The target is a DUF7344 domain-containing protein from Halobacteriales.

Target sequence: MSVTEGYKPAEVHALLGNQRRFLVVEYLSMFDSGVDVEVRHVARVIRAVETGTPPHRIGADEYESAYNGLIQRHLPRLASAGLVEYDEQRKEIRVTDRLNQYAMVCAFTKSVSLGEPDE

Starting minibinder sequence: MKKKKKKKKEEKKELYADLFYIRQLLRRPLEELGNEDKFPTLDSLIKNVLKGAEDDSEAALRILKAEFLKAFGGDEEDAEKIFDDYFED

Predicted starting complex, target first:
């Protein structure tokens, strides 16, 4: 049961309860393990989804709040859970094998109340 | 050579961004019709894109549009308008 050994309901609920953090996990799961993705790129994509604006139209002033929230809150939490490796100096996120396993677990949780708004 | 590799890598990330954005936004019309489970998972969509488009954004969007039209289940003209509206503005 190695996929579920790190699975703790309270931790999954806390991670899934923030919609922006859930979007980050979903998006990063598109990438292979070991790929580095810039935080600014992720912030732009997340903001595009949140606002319904195509990613190529999202400028820096429009995603800056998402960028700051990722750096200050969400990436530290995801890194602490072992889902990403966050390079604070380069502002890059490395995708891990555990992120893809976690994304599979999230797909099995069909809770309609994932519901905390982003802080 | 390095500049070409970096450009291809950046174009692939932009393709993923577009696919993710549109997939997330198209869920809502499908949910309202009860048809969101007929829309392919993100993983399946990526496989279809790589098979048919090889990092071509326009081809990727055509494939996504075709999958949305199949899943929509209503009037094709309305589905086409919904899809296209996400790109025109």
């Amino acid at each position: 049961m190695s996929v579920t050994e790190g699975y703790k309901p309270a931790e999954v609920h806390a991670l899934l309860g923030n919609q922006r953090r859930f979007l980050v996990v979903e998006y990063l799961s598109m990438f292979d393990s070991g790929v580095d993705v810039e935080v600014r790129h992720v912030a732009r994509v997340i903001r595009a989804v949140e606002t319904g604006t195509p990613p190529h139209r999202i400028g820096a002033d429009e995603y800056e709040s998402a960028y700051n929230g990722l750096i200050q809150r969400h990436l530290p939490r995801l890194a602490s859970a072992g889902l990403v490796e966050y390079d604070e100096q380069r502002k890059e996120i490395r995708v891990t094998d555990r992120l893809n396993q976690y994304a599979m677990v999230c797909a099995f949780t069909k809770s309609v109340s994932l519901g905390e708004p982003d802080e | 050579m390095k500049k070409k590799k970096k450009k291809k890598k950046e174009e692939k990330k932009e393709l993923y961004a577009d696919l993710f954005y549109i997939r997330q936004l198209l869920r809502r019309p499908l949910e309202e019709l009860g048809n969101e489970d007929k829309f392919p998972t993100l993983d399946s969509l990526i496989k279809n894109v790589l098979k048919g488009a090889e990092d071509d954004s326009e081809a990727a969007l055509r494939i996504l549009k075709a999958e949305f039209l199949k899943a929509f289940g209503g009037d094709e003209e309305d589905a086409e308008k919904i899809f296209d509206d996400y790109f025109e503005d």

All structures and binding outcomes here are computed predictions, not measurements.

In the starting binder, E14 forms a salt bridge with target R44, and Y16 lies against target Y27, M30 and F31. Do E14->Q and Y16->V, both in helix 1, affect binding? They seem to: predicted binding weakens, so the starting design stays. Q14 only grazes target P55, and V16 keeps target Y27 and F31 but loses M30. Valine probably covers this hydrophobic patch less well than a ring, though the two replacements cannot be judged separately.

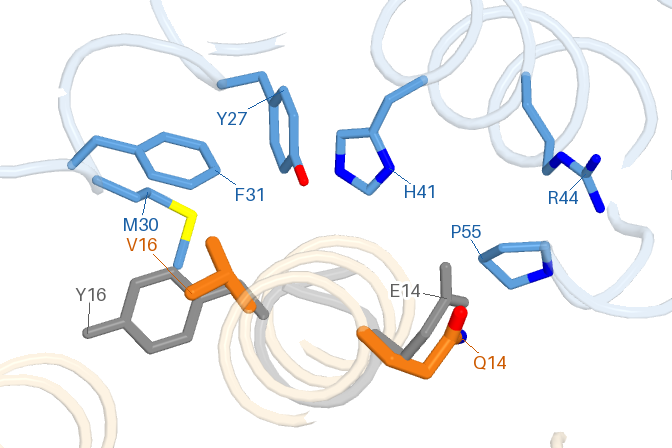
Y16->V and E14->Q near target Y27, M30, F31 and R44, with old side chains gray, new ones orange and target residues blue. The close-ups each come from a single predicted structure, whose polar contacts are dashed; the text follows the consensus of the predictions, so the two can differ.

Binder L42, in helix 2, touches target M30, and loop residue E88 has a backbone hydrogen bond with target R57. Does a variant with L42->F, E88->Y and, at the salt bridge, E14->I bind more tightly than the starting design? No, it is predicted to bind less tightly and is set aside. I14 and Y88 find no lasting partner, and F42 hardly reaches target M30. Any of these losses could contribute.

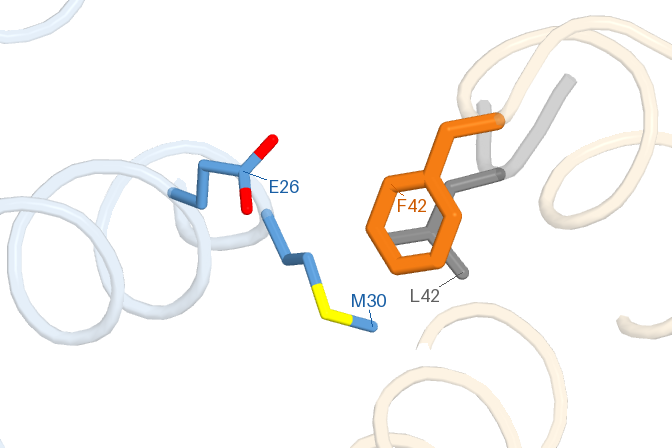
L42->F beside target E26 and M30.

Should we expect E14->F and L42->K, at the positions touching target R44 and M30, to leave binding intact or change it? Expect a large change for the worse. The variant cannot be placed reliably on the target and is dropped. A charged lysine plausibly suits the target's methionine poorly, but there are no dependable contacts to confirm this.

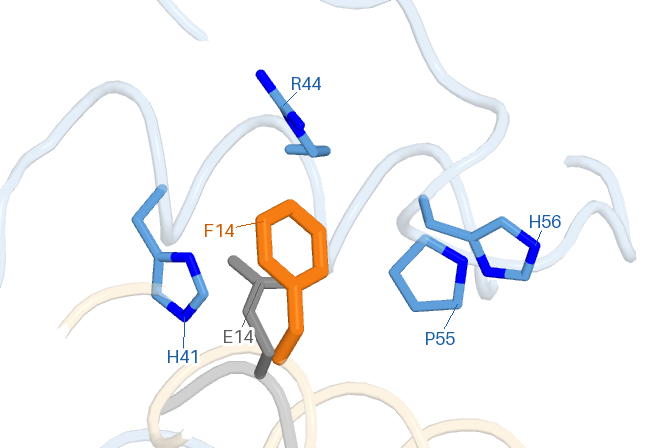
E14->F near target H41, R44, P55 and H56.

Binder D18, a turn beyond the salt-bridging E14, just brushes target P55. If we introduce E14->N and D18->M, does binding go down? Yes, predicted binding drops, and neither is kept. N14 skims target H41 and M18 has no stable contact, while binder A17 gains a backbone hydrogen bond with target Y27. Two negative charges disappear together, and it is unclear which replacement matters.

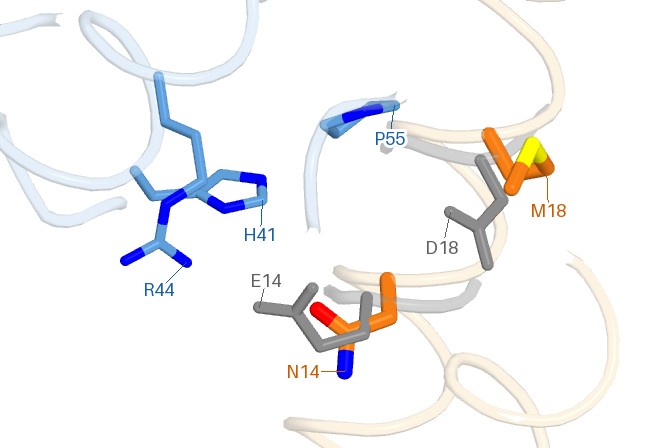
E14->N and D18->M near target H41, R44 and P55.

Binder Q24, in helix 1, hydrogen-bonds to target E26 and touches target V49. Does a variant pairing Q24->M with E14->R, opposite target R44, outperform the starting design? Yes, it is predicted to, and it becomes the best design so far. R14 has no lasting contact, so the salt bridge is evidently dispensable here. M24 rests on target V49, binder A17 gains a backbone hydrogen bond with target Y27, and binder Y86 now meets target H56. Nonpolar methionine may suit the valine better than glutamine does, but neither replacement is tested alone.

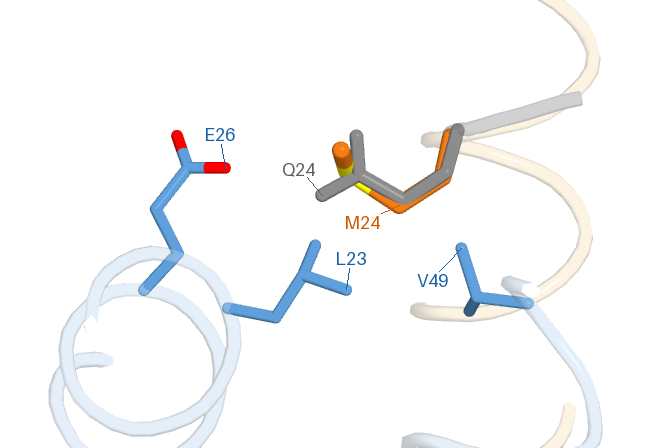
Q24->M beside target L23, E26 and V49.

Binder A17 touches target Y27 and P55, F20 sits among target E26, Y27, M30, V45 and V49, and Y86, in helix 4, leans on target P54 and H56. Do A17->L, F20->M and Y86->R affect binding? They seem to: predicted binding weakens sharply, and the variant is discarded. No trustworthy bound arrangement emerges. Losing two aromatic rings could be responsible, as could crowding where a small alanine fits.

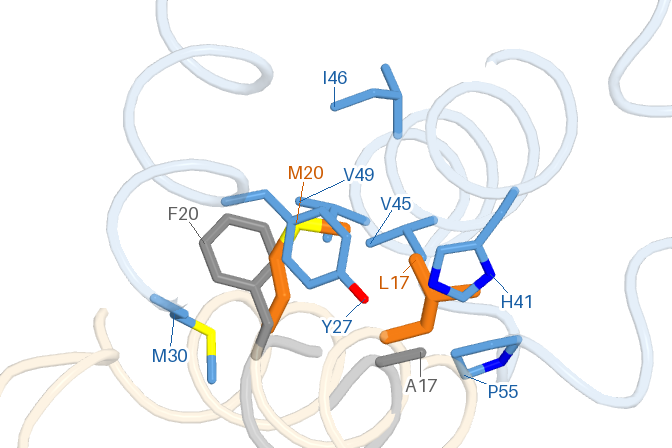
F20->M and A17->L, laid onto the earlier design's pose, near target Y27, M30, V45, V49 and P55.

Binder Y21, in helix 1, spreads over target A48, V49 and the stretch from G52 to P55, hydrogen-bonding to the backbone of target G52 and T53. Binder E88 currently has no steady partner. Does the variant with Y21->R and E88->K bind more tightly than the best design so far? No, far less tightly in the prediction, so it is not kept. Its placement is uncertain, but a flexible, charged arginine is probably a poor substitute for a ring on this largely nonpolar surface.

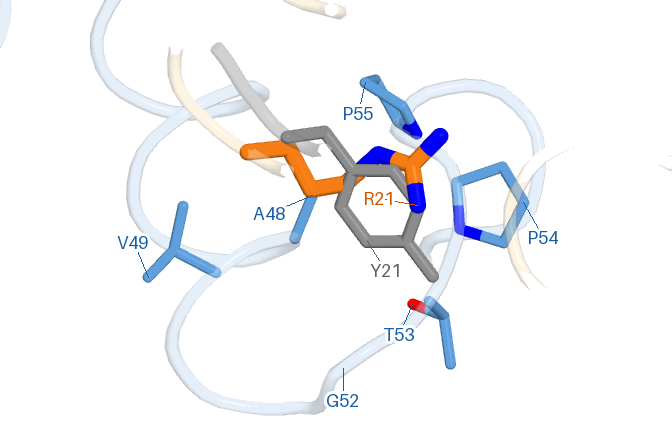
Y21->R beside target A48, V49 and G52 through P55.

Binder K2 near the N terminus, L25 in helix 1 and E76 in helix 4 make no sustained contact with the target. Should we expect K2->S, L25->Q and E76->A to leave binding intact or change it? Expect a change for the better, and all three carry forward. Q25 hydrogen-bonds to the backbone of target V49, and binder D85 gains a backbone hydrogen bond with target R57, while S2 and A76 remain unengaged. Glutamine's amide offers a bond that leucine's side chain cannot, which may help, although its share of the gain is unknown.

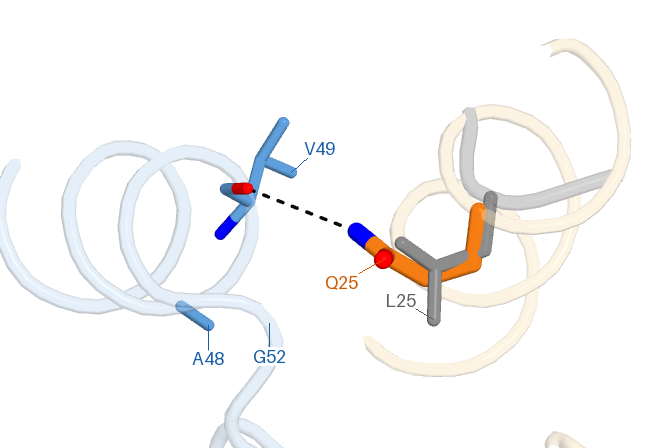
L25->Q beside target A48, V49 and G52.

The binder's Y16 and F20 both cover target Y27 and M30. If we introduce Y16->R and F20->L, does binding go down? Yes, predicted binding falls steeply, and both rings stay. The variant gives no convincing complex, perhaps because this hydrophobic patch loses both neighboring aromatic partners at once.

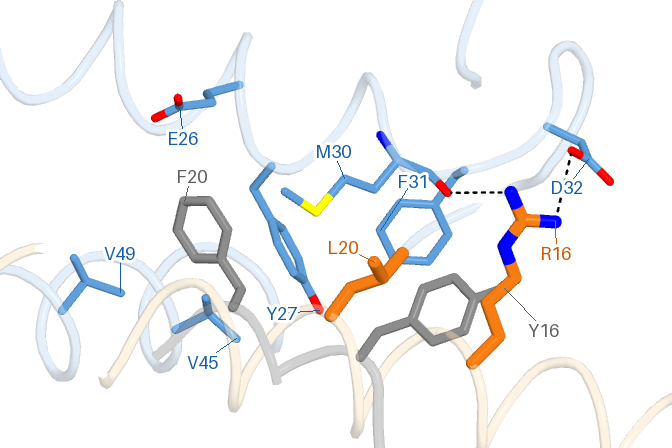
F20->L and Y16->R near target Y27, M30, F31, V45 and V49.

Binder D18 lightly touches target P55, while Y21 lies along the adjoining target loop and bonds to its backbone at G52. Does the variant with D18->L and Y21->L outperform the best design so far? No, it is predicted to underperform badly and is dropped. Its contacts cannot be read with confidence. Leucine, like arginine, lacks tyrosine's ring and hydroxyl, which suggests that position 21 needs more than a nonpolar side chain, though D18->L may also contribute.

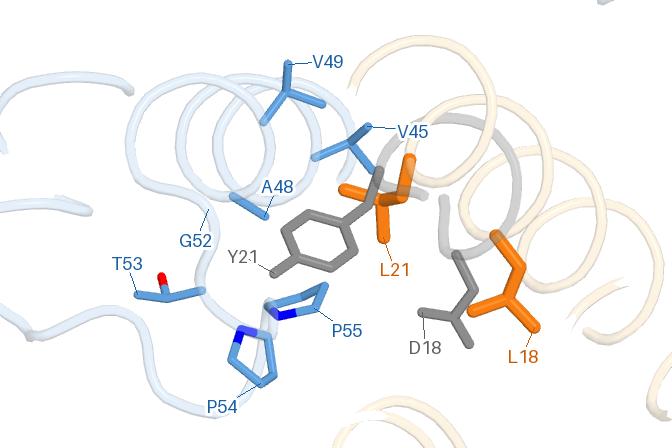
Y21->L and D18->L near target A48, V49 and G52 through P55.

In the best design so far, Y16 still covers target Y27, M30 and F31, and E88 again has its backbone hydrogen bond with target R57. Do Y16->A and E88->K affect binding? They seem to: modelled binding weakens, and neither is adopted. A16 loses target M30, as valine did, and K88 only grazes target R57. Binder K13 also gives up target E38 and H41 for a backbone hydrogen bond with target Y27. Small side chains at position 16 appear too short to span the patch, though the other losses may count too.

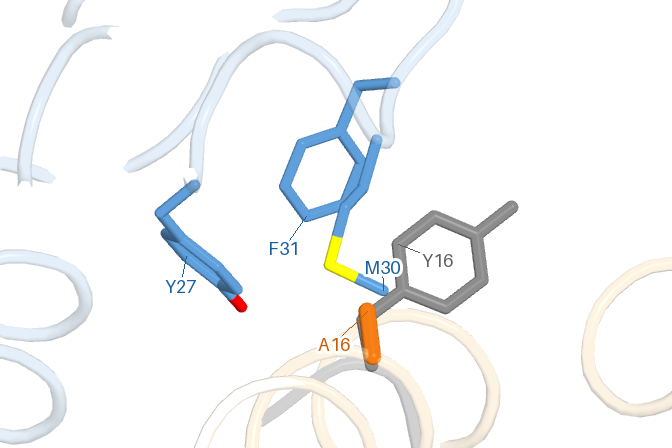
Y16->A beside target Y27, M30 and F31.

Binder R27, in helix 1, forms a salt bridge with target E26, F20 occupies the hydrophobic patch, and Y86 meets target P54 and H56. Does the variant with F20->I, R27->H and Y86->Q bind more tightly than the best design so far? No, it is predicted to bind much less tightly and is set aside. It has no reliable docked position, and with three contact sites altered, the cause cannot be narrowed to one.

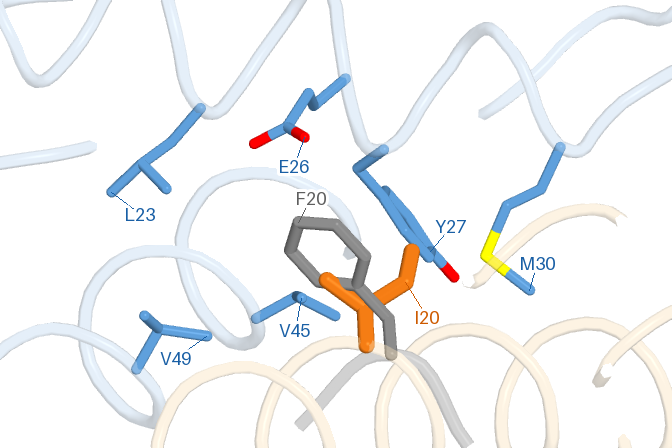
F20->I, laid onto the earlier design's pose, among target E26, Y27, M30, V45 and V49.

Should we expect F20->L and R27->H, which alter the same patch and salt bridge but spare binder Y86, to leave binding intact or change it? Expect it to become far worse, so this variant goes too. The complex is again uncertain, showing that these two replacements suffice for a large predicted loss. Leucine lacks phenylalanine's broad face and histidine is short and mostly neutral, so either may be at fault.

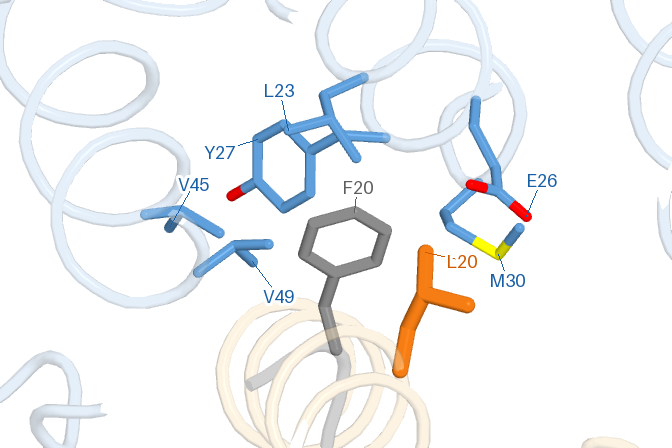
F20->L among target L23, E26, Y27, M30, V45 and V49.

Binder N48, in helix 2, has no regular target contact, while Y86 rests against target P54 and H56. If we introduce N48->D and Y86->F, does binding go down? No, predicted binding goes up, and both join the best design so far. F86 keeps the same partners, suggesting that the ring is enough without its hydroxyl, and D48 stays unengaged. The contacts do not explain the gain.

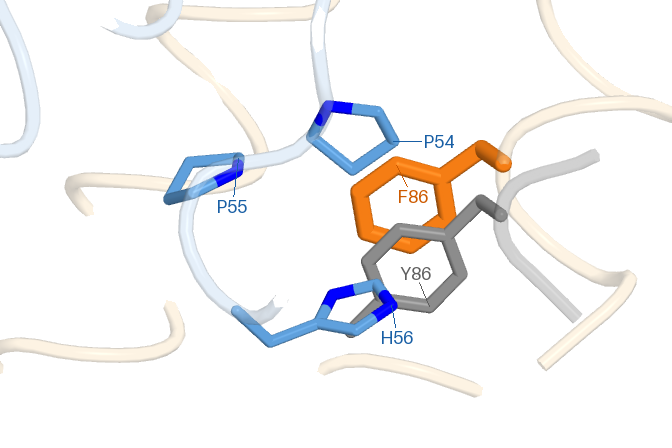
Y86->F beside target P54, P55 and H56.

Binder K13, in helix 1, forms a salt bridge with target E38 and touches target H41, while the terminal D89 sits against target H56. Does the variant with K13->L and D89->N outperform the best design so far? No, they are predicted to perform alike, and the replacements are not kept. L13 lies against target F31 and H41, and N89 brushes target H56 and R57. New nonpolar contact may offset the lost salt bridge.

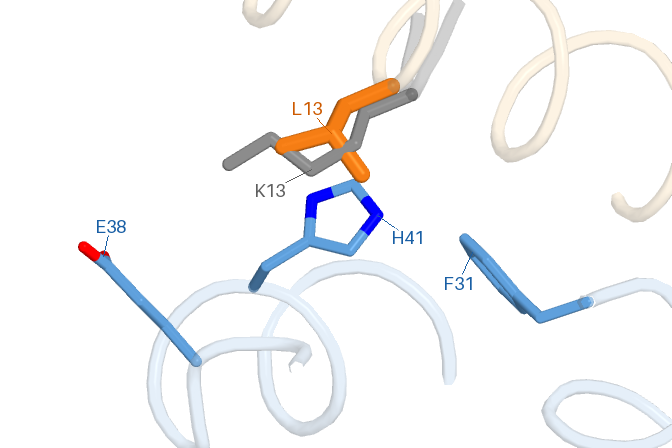
K13->L near target F31, E38 and H41.

Binder R27 pairs with target E26, D89 touches target H56, and R62, in helix 3, has no steady target partner. Do R27->K, R62->K and D89->N affect binding? They seem to: predicted binding weakens greatly, and the variant is dropped. K27 loses the salt bridge and only skims target K110, N89 grazes target R57, and K62 stays unengaged. Binder D85 and F86 also lose their hold on the target. Since D89->N is tolerated in the previous variant, suspicion falls mainly on R27->K: lysine keeps the charge but lacks arginine's reach and forked hydrogen-bonding tip.

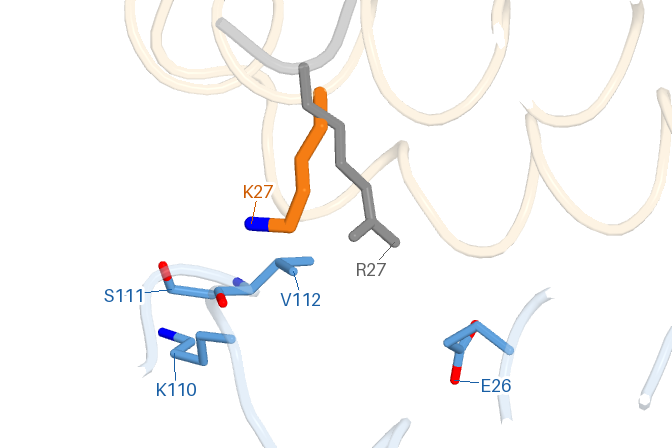
R27->K near target E26 and K110.

The best design overall carries K2->S, E14->R, Q24->M, L25->Q, N48->D, E76->A and Y86->F. It has a confidently modelled interface and is predicted to bind far better than the start.

Final sequence: MSKKKKKKKEEKKRLYADLFYIRMQLRRPLEELGNEDKFPTLDSLIKDVLKGAEDDSEAALRILKAEFLKAFGGDAEDAEKIFDDFFED

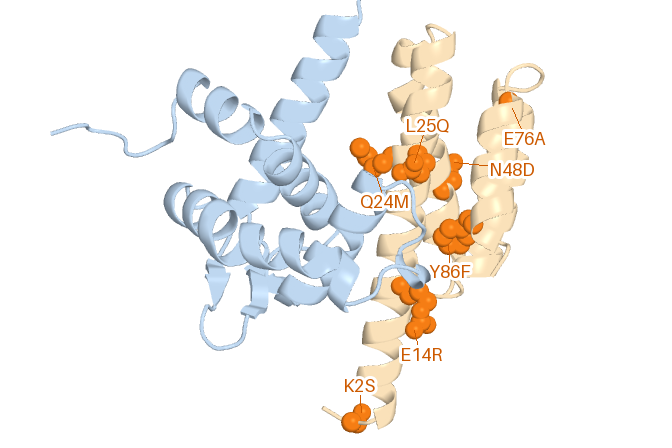
The final complex, with the target pale blue, the binder pale orange and side chains that differ from the start as orange spheres.

The predictions favor a binder whose first helix presents three aromatic rings: Y16 over target Y27, M30 and F31, F20 reaching target V45 and V49, and Y21 along target G52 to P55, where it also bonds to the backbone. Around them, they favor a small A17, a nonpolar M24 and a polar Q25, with binder R23 and R27 pairing with target E26. A second foothold comes from helix 4, with a ring at position 86 against target P54 and H56, and D85 linked to target R57. Binder position 13 appears to accept lysine or leucine, and position 14 need not form a salt bridge. Although every variant combines replacements, the predictions argue against shrinking Y16, giving up the rings at 20 and 21, replacing L42 with phenylalanine or lysine, or exchanging R27 even for another positive residue.